# Side-chain requirements of an antibody Fv against a muconolactone isomerase domain

The site considered here poses a problem of mixed chemistry. Hydrophobic side chains from helices and strands lie among glutamines, charged residues and exposed backbone, so a binder must cover nonpolar surface without stranding the polar groups beside it. The target is a muconolactone isomerase domain-containing protein from Actinomycetes, and the binder is an antibody Fv.

Target sequence: MRMMLKAQLDTPTATKGIQDGSLPSQLQSVLETLKPEAAYFGPGGGARTCYLVFDMADPSQLPKISEPFFALNANVEIFPVMDQTDLQKGLSSLTG

Starting Fv: VH: EVQLVQSGAEVKKPGASVKVSCKASGYFFFFFITYWVRQAPGQGLEWIGEIYLFDGYINFNEKFKSRATLTVDTSTSTAYLELSSLRSEDTAVYYCARHGLDEYWGQGTLVTVSS VL: DIQMTQSPSSLSASVGDRVTITCKASQNVENYLAWFQQKPGKAPKGLIYSADKLESGVPSRFSGSGSGTDFTLTISSLQPEDFATYYCQQRYDLSVTFGQGTKVEIK

Computed backbone of the complex, before any changes:
């Protein structure tokens, strides 16, 4: 199932991770492990924010996917999303 | 593999400017601080400044703030240091480096300022 | 600016010796201290991050200790490839300064 993860990083924690060099390595490791179909980064709500679109086959994957961000004291939201193909498929089921 | 490859040596006259490039590969350039250090002949390491794309922040050693410019071309993962109003004291090897748990450095660029 | 002072400025030692280099910060830098090695004509190489943690691939004969203002780099048994100049670097509160360097020479 296509999912969006939005992680808003805790500013004090992220700043310390930049200073000691750990944050970039942690983010790179997440991307290498998760292999998202899309990743976006920028300020959101006044903090460093990651937006990752990825496939999640089963809800039991949630702890493993989210824990690297919780360890950074991030505010994490995870929810289903659709690309254009998914949306077309979903709309066709309303007429059937 | 992580690599930082710098542009070639430069010879400049006093009052000119120099622009040194640093092409990064093998890592997610956006996540890491890229910083610049110089070393005059027989001298120690001197931090010039750094750029961090995730925050869009740039920070300088106060000594260089009025003469140094740090820029990045994200499409080529290349960082640039420009130093203006060159003097003979600016003769040095200029390094770019990537800050992380493991530090990676470019090979250095010799800039010679002489009349 | 946070000033970093290394001691000694240079030292002579033999292969197998235990070498100790100190670095003193003008104010508290917590553990945001790194150590670098530089051989003549080469770029610096990272050794220690966060005061006491080895970078990947760094030999275990290197160790770091200290916090706050006083830091130490130790080479437990000096090898021929360890003759170099060593620098400490602080990165507290996003400011960066290097110590003046310590040259380790063969006796």
């Amino acid at each position: 199932m296509r999912m969006m993860l939005k992680a808003q990083l805790d500013t004090p924690t992220a700043t310390k991770g930049i200073q000691d060099g750990s944050l970039p390595s942690q983010l790179q490791s997440v991307l290498e492990t998760l292999k998202p179909e899309a990743a976006y980064f920028g300020p959101g709500g006044g903090a460093r924010t990651c937006y990752l679109v990825f496939d999640m086959a089963d809800p039991s994957q949630l702890p493993k996917i989210s824990e690297p961000f919780f360890a950074l004291n991030a505010n994490v939201e995870i929810f289903p999303v659709m690309d254009q193909t998914d949306l077309q498929k979903g709309l066709s089921s309303l007429t059937g | 593999e992580v690599q930082l490859v710098q542009s070639g040596a430069e010879v400049k006259k006093p009052g000119a400017s120099v622009k040194v490039s640093c092409k990064a590969s093998g890592y997610f350039f956006f996540f890491f601080i890229t910083y610049w250090v110089r070393q005059a002949p027989g001298q120690g390491l001197e931090w010039i400044g750094e750029i961090y794309l995730f925050d869009g922040y740039i920070n300088f050693n106060e000594k260089f703030k009025s003469r140094a410019t740090l820029t990045v071309d994200t499409s080529t993962s290349t960082a640039y240091l420009e130093l203006s109003s060159l003097r003979s004291e600016d003769t040095a090897v200029y390094y770019c480096a990537r800050h992380g748990l493991d530090e990676y450095w470019g090979q250095g660029t010799l800039v010679t300022v002489s009349s | 600016d946070i000033q970093m002072t290394q001691s000694p400025s240079s030292l002579s030692a033999s292969v197998g010796d235990r070498v100790t280099i100190t670095c003193k910060a003008s104010q508290n830098v917590e553990n945001y201290l790194a150590w670098f090695q530089q051989k003549p004509g080469k770029a610096p190489k990272g050794l220690i991050y966060s005061a006491d943690k080895l970078e990947s691939g760094v030999p275990s004969r290197f160790s770091g200790s200290g916090s706050g203002t006083d830091f130490t780099l130790t080479i437990s048994s000096l090898q021929p490839e360890d003759f170099a100049t060593y620098y400490c670097q602080q990165r507290y509160d996003l400011s960066v300064t290097f110590g003046q360097g310590t040259k380790v020479e063969i006796k």

All structures and changes in binding described here are computed predictions, not laboratory measurements. Binder residues carry the prefix H: or L: for the heavy or light chain and are numbered sequentially along each chain; unprefixed residues belong to the target. Each candidate is made from, and compared with, the best design so far, called the template.

## CDR-H1 and the helical face

The H:F31R substitution is predicted to reduce affinity for the target. In the starting design, H:Phe31 lies against Pro24, Leu27, Gln28, Leu31 and Phe41, a largely nonpolar patch. The arginine variant yields no reliable pose, so its contacts are unknown, but burying a charge here is probably costly.

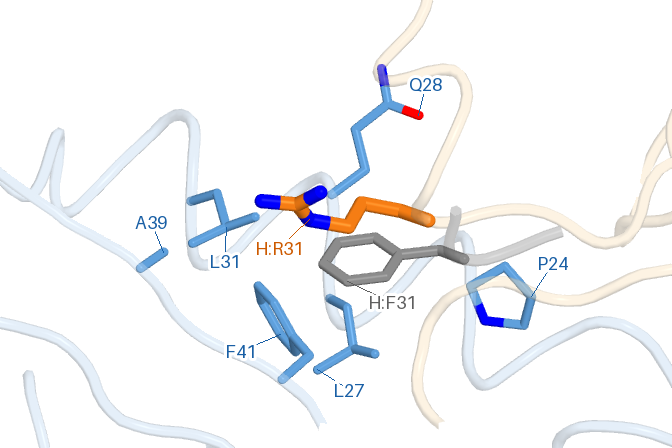
H:F31R near Pro24, Leu27, Gln28, Leu31 and Phe41, with the old side chain gray, the new one orange and target residues blue. In every panel, a dashed line is a polar contact in that particular model; the discussion ignores those that don't recur across predictions.

In the H:F32Y variant, predicted recognition of the target is better. H:Phe32 rests on Pro24 and Gln28, while tyrosine keeps the proline contact and forms a hydrogen bond to Gln28. A ring with a polar tip plausibly suits this boundary between nonpolar and polar surface. The candidate becomes the template.

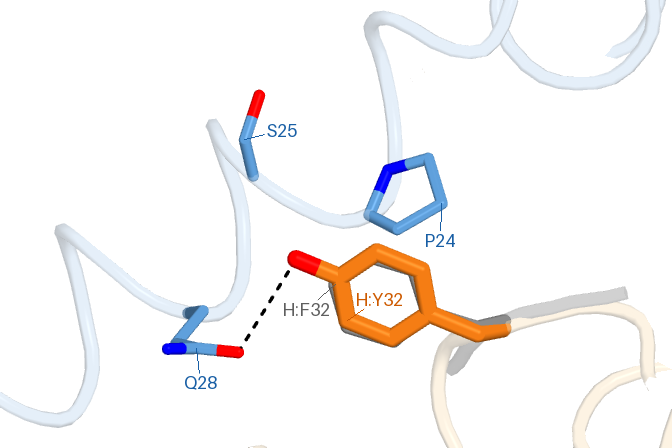
H:F32Y with Pro24, Ser25 and Gln28.

With H:F31L, modelled recognition is improved over the template. Leucine retains the phenylalanine's contacts with Pro24, Leu27, Gln28 and Phe41, though not Leu31, and elsewhere L:Tyr92 gains a backbone hydrogen bond to Gln19. A smaller side chain that is still hydrophobic may let the Fv settle more comfortably. This substitution is also carried forward.

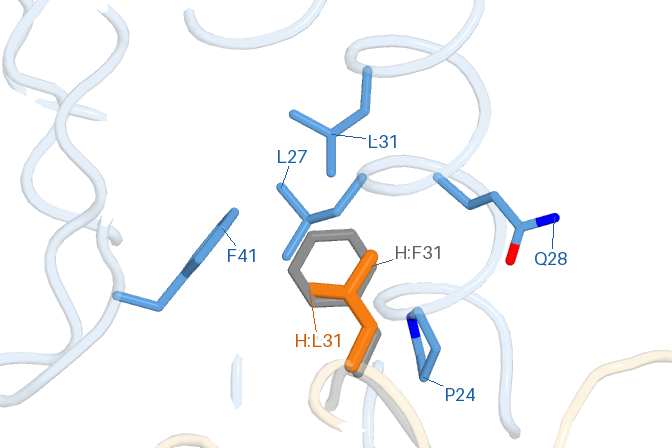
H:F31L among Pro24, Leu27, Gln28, Leu31 and Phe41.

## The central loops and the target strands

If the binder acquires H:L101I, the complex is expected to be as stable as before. Both isomers, in CDR-H3, touch Gly21 and Ser22 and share a backbone-to-backbone hydrogen bond with Gly21. That bond does not involve the side chain, which may explain the tolerance. The template is unchanged.

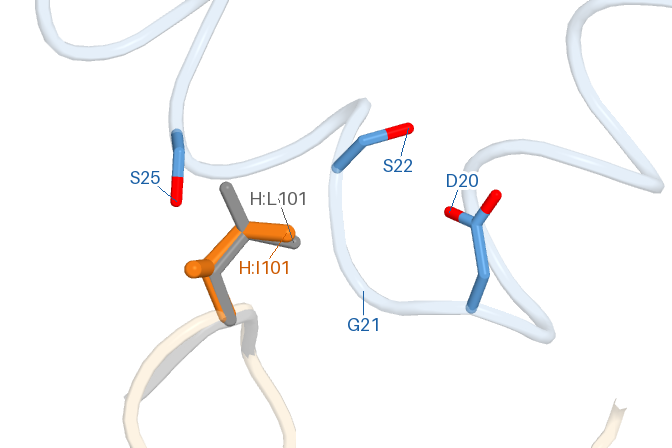
H:L101I beside Asp20, Gly21, Ser22 and Ser25.

Predicted affinity for H:Y52L+H:Y57E+H:L101I is essentially unaltered. In CDR-H2, H:Leu52 takes over the tyrosine's contact with Ile18, and H:Glu57 forms a salt bridge with Arg48 where tyrosine had no lasting contact. H:Ile101 behaves as before, while the L:Tyr92 bond to Gln19 disappears. The added ion pair brings no net gain in this combination, which is set aside.

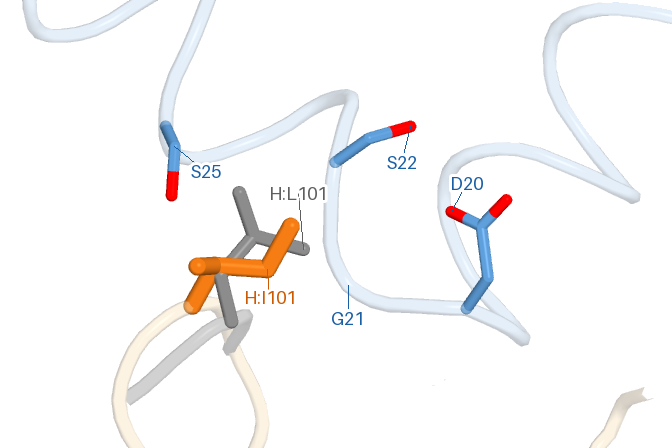
H:L101I, one of the combined substitutions, beside Asp20, Gly21, Ser22 and Ser25.

Relative to the template, H:I33L+H:D55T+L:R91Y is likely to be strongly detrimental to binding. H:Leu33 only grazes Ile18, which isoleucine covered, and H:Thr55 touches Arg48 but cannot reproduce the aspartate's salt bridge. L:Tyr91, like the arginine before it, hardly reaches Gln19. Contacts with Gln19, Asp20 and Gly21 also lapse elsewhere. The lost charge pair is a plausible cause, but these substitutions cannot be separated.

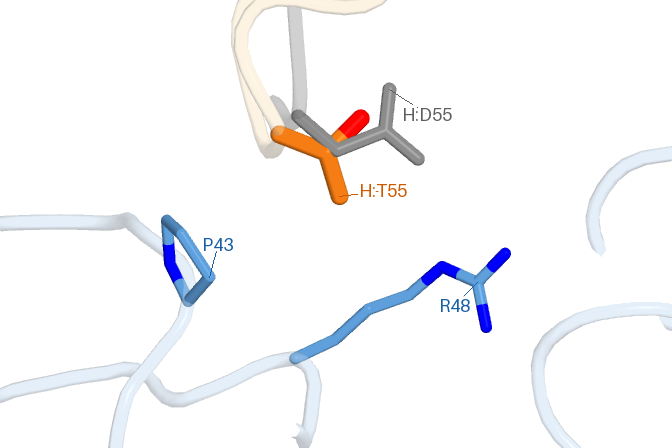
H:D55T with Pro43 and Arg48.

The H:D55R substitution is predicted to reduce affinity sharply. Arginine reaches Ile18 and Arg48, but it replaces the salt bridge with neighbouring positive charges. H:Phe54 gains Leu9, while H:Leu31 loses Phe41 and H:Tyr32 loses its hydrogen bond. Together with the threonine combination, this suggests that Arg48 needs an acidic partner, and H:Asp55 stays.

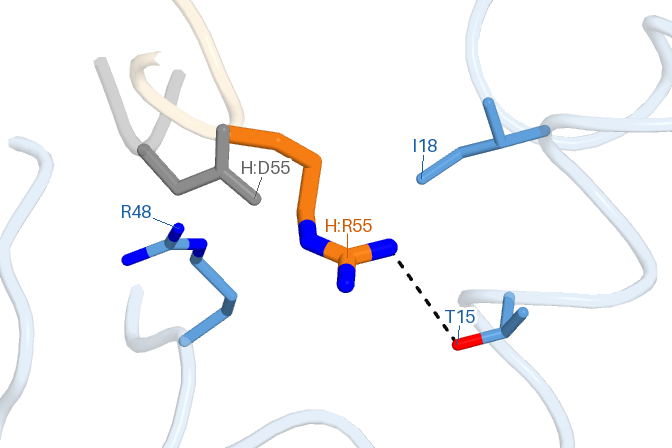
H:D55R with Thr15, Ile18 and Arg48.

In the H:F30V+H:F54W+H:L101I variant, computed recognition of the target is better. H:Phe54 contacts Leu27, Phe41, Gly42 and Arg48, and the larger tryptophan adds Leu9, Thr49 and Cys50. It also hydrogen-bonds to the Thr49 backbone and pairs its own backbone with that of Gly42. H:Val30 keeps the phenylalanine's contact with Phe41, H:Ile101 keeps those of leucine, and the H:Tyr32 bond to Gln28 is lost.

The indole, with its broad face and NH donor, is the likeliest source of the gain, although no candidate isolates it from H:F30V. All three substitutions enter the template.

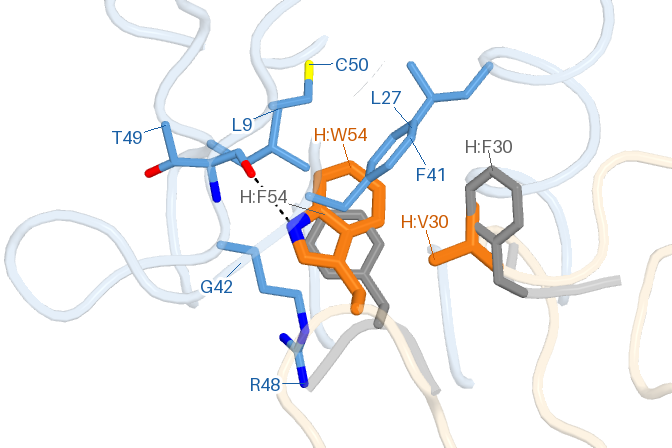
H:F54W and H:F30V with Leu9, Leu27, Phe41, Gly42, Arg48, Thr49 and Cys50.

## Ring positions in CDR-H1 and CDR-H2

With the reversion H:L31F, predicted recognition is far poorer than in the template. Leucine, which by now also reaches Leu31, and phenylalanine touch the same target residues, and H:Tyr32 merely exchanges packing against Gln28 for a hydrogen bond. The contacts do not explain so large a loss. Leucine has nevertheless been preferred in both backgrounds, perhaps because the rigid ring fits the patch less well, and it is retained.

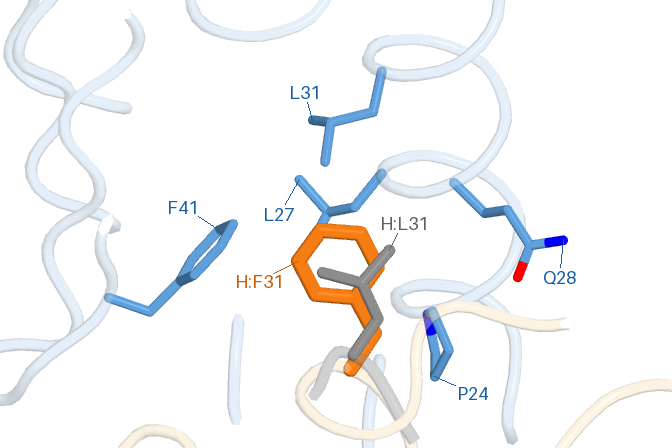
H:L31F among Pro24, Leu27, Gln28, Leu31 and Phe41.

Should the binder acquire H:Y32L, the complex is expected to be much less stable. Leucine keeps Pro24 but trades Gln28 for Leu27. H:Phe28 loses its packing and backbone hydrogen bond with Gln28, and H:Val30 leaves Phe41. New contacts from H:Ile33 to Pro24, H:Arg98 to Gln28 and H:His99 to Gly21 evidently do not compensate. The tyrosine ring may hold CDR-H1 in register along the helix, and it remains in place.

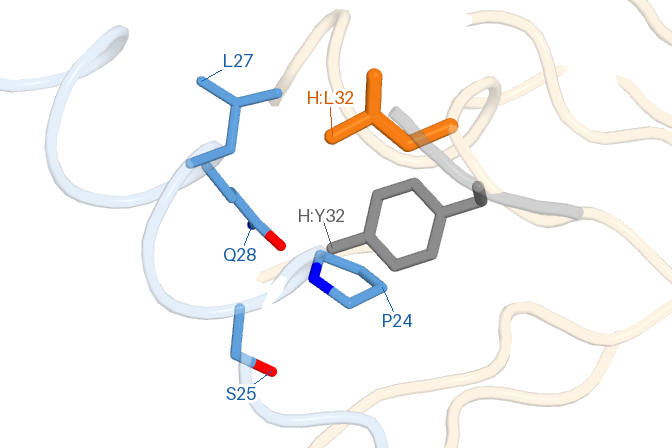
H:Y32L with Pro24, Ser25, Leu27 and Gln28.

Modelled affinity for H:Y57E is about the same as for the template. Neither side chain holds a persistent target contact, and the Arg48 salt bridge seen in the earlier combination does not recur. L:Arg91 loses the backbone hydrogen bond that it makes to Gln19 in this template. Position H:57 appears peripheral, and the substitution is not kept.

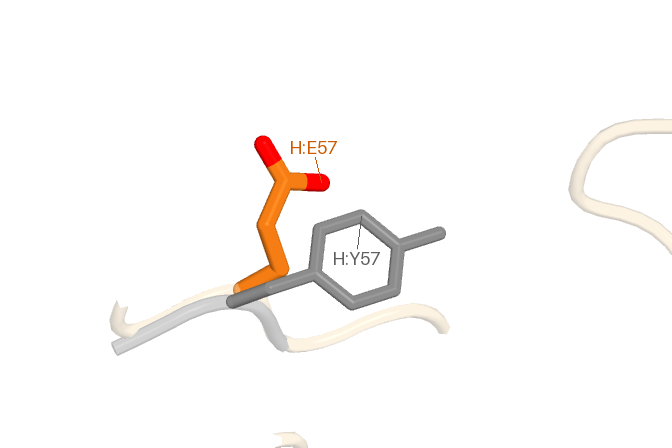
H:Y57E, with no target residue near enough to be drawn.

H:Y52L is likely to be neutral for binding the target. Leucine preserves the tyrosine's contact with Ile18 but gives up Arg48. Among smaller rearrangements, H:Asp55 gains packing against Pro43 and Arg48, and H:Trp54 loses Cys50. Nonpolar cover for Ile18 seems sufficient here, with or without a ring. The template keeps its tyrosine.

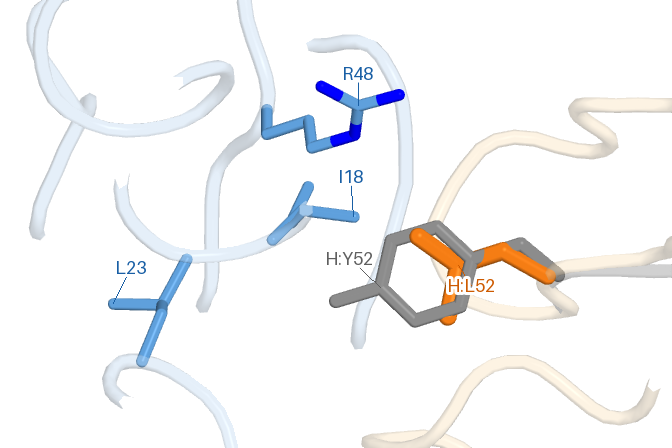
H:Y52L with Ile18, Leu23 and Arg48.

The H:Y27Q substitution lowers predicted affinity for the target. Tyrosine only brushes Gln28, and glutamine makes no stable contact. The adjacent H:Phe28 gains Glu32 but loses its backbone hydrogen bond to Gln28, while H:Tyr32 bonds to that glutamine and H:Trp54 loses Cys50. The effect is probably indirect, with H:Tyr27 supporting the shape of the loop, and the substitution is discarded.

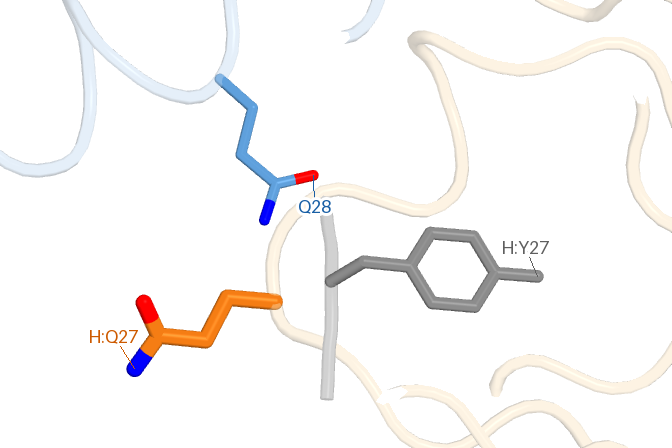
H:Y27Q near Gln28.

## The surface around Gln19

In the L:L94F variant, predicted recognition of the target is intact. Phenylalanine extends from CDR-L3 to Thr15, which leucine does not steadily reach, but L:Arg91 loses its hydrogen bond to Gln19. The changes may offset each other, or both may be minor. The template stands.

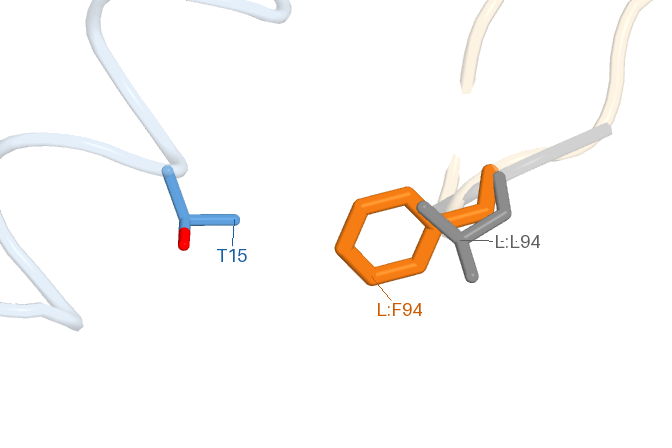
L:L94F beside Thr15.

With L:D93H, computed recognition is on a par with that of the template. Aspartate and histidine each make only glancing contact with Gln19, so the charge at this position seems to matter little. The substitution is not adopted.

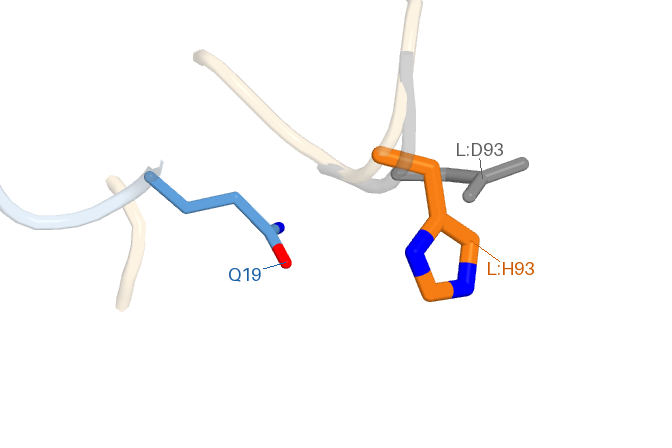
L:D93H near Gln19.

Assuming the binder acquires H:Y32H+H:H99T+L:Y32W, the modelled complex is far less stable. H:His32 keeps Pro24 but loses Gln28. H:Thr99 forfeits the histidine's hydrogen bonds to the backbone of Ile18 and Gln19, perhaps because it is too short. In CDR-L1, L:Trp32 touches Thr15 and Gln19 instead of Gln19 and Asp20. L:Tyr49 picks up Asp20, but L:Arg91 releases Gln19. With several regions disturbed at once, no single substitution can be blamed, and none is kept.

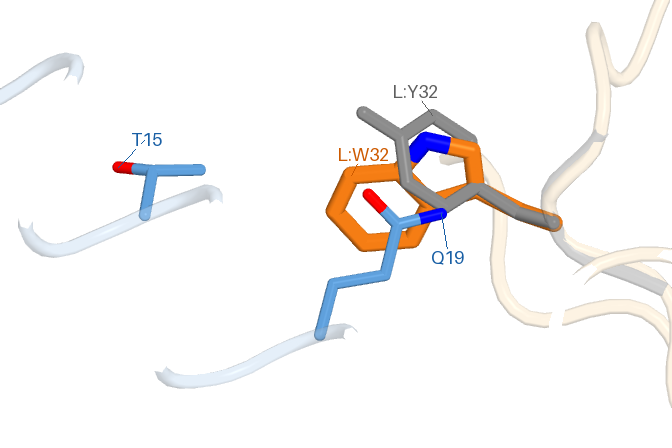
L:Y32W with Thr15 and Gln19, the old binder superposed on the new pose.

Predicted affinity for L:Y92P is little changed. In this template the tyrosine scarcely meets Gln19, and the same is true of proline. The L:Arg91 hydrogen bond again disappears without a clear penalty, which suggests that it contributes little. The template is retained.

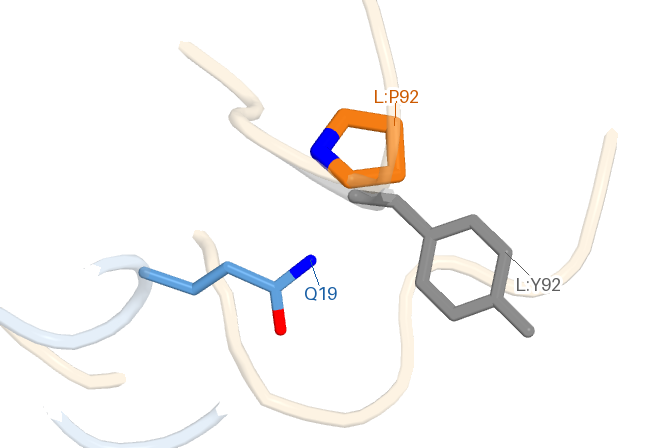
L:Y92P near Gln19.

## The assembled interface

The best design overall carries H:F30V+H:F31L+H:F32Y+H:F54W+H:L101I. Its interface is modelled with confidence, and it is predicted to bind far better than the starting Fv.

Final Fv: VH: EVQLVQSGAEVKKPGASVKVSCKASGYFFVLYITYWVRQAPGQGLEWIGEIYLWDGYINFNEKFKSRATLTVDTSTSTAYLELSSLRSEDTAVYYCARHGIDEYWGQGTLVTVSS VL: DIQMTQSPSSLSASVGDRVTITCKASQNVENYLAWFQQKPGKAPKGLIYSADKLESGVPSRFSGSGSGTDFTLTISSLQPEDFATYYCQQRYDLSVTFGQGTKVEIK

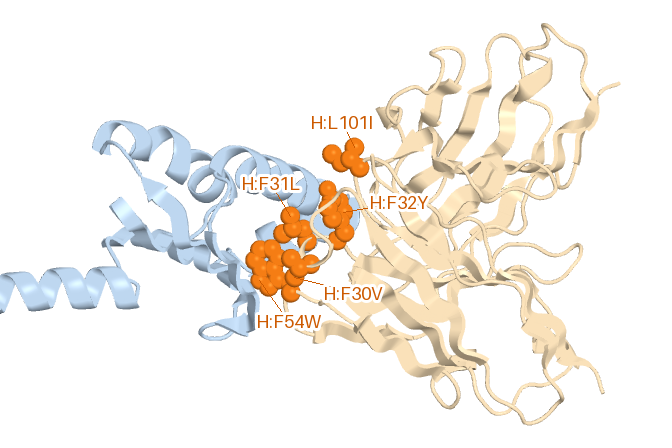
The final complex, with the target pale blue, the binder pale orange and side chains that differ from the start as orange spheres.

The predictions favor an interface carried mainly by the heavy chain. On the helical face, they favor leucine at H:31, against the patch bounded by Pro24, Leu27 and Phe41, and tyrosine at H:32, across Pro24 and Gln28. The tyrosine's hydrogen bond comes and goes, so it is unlikely to be the whole reason. H:Phe28 covers Gln28 and Leu31, with H:Tyr27 apparently supporting it.

At the strands, the favored arrangement is tryptophan at H:54, accompanied by valine at H:30, with aspartate at H:55 facing Arg48. H:Ile33 against Ile18 and H:His99 against the backbone of Ile18 and Gln19 are worth preserving, although each is replaced only in combination. Either tested hydrophobic residue serves at H:52 and H:101, and H:57 and L:92 to L:94 tolerate the substitutions tried.

The models argue against arginine or phenylalanine at H:31, leucine at H:32, glutamine at H:27 and a positive charge facing Arg48. Extra contacts at the rim bring no predicted gain, whereas nonpolar side chains of the right shape, with suitable partners for the neighbouring polar groups, are what this site appears to want.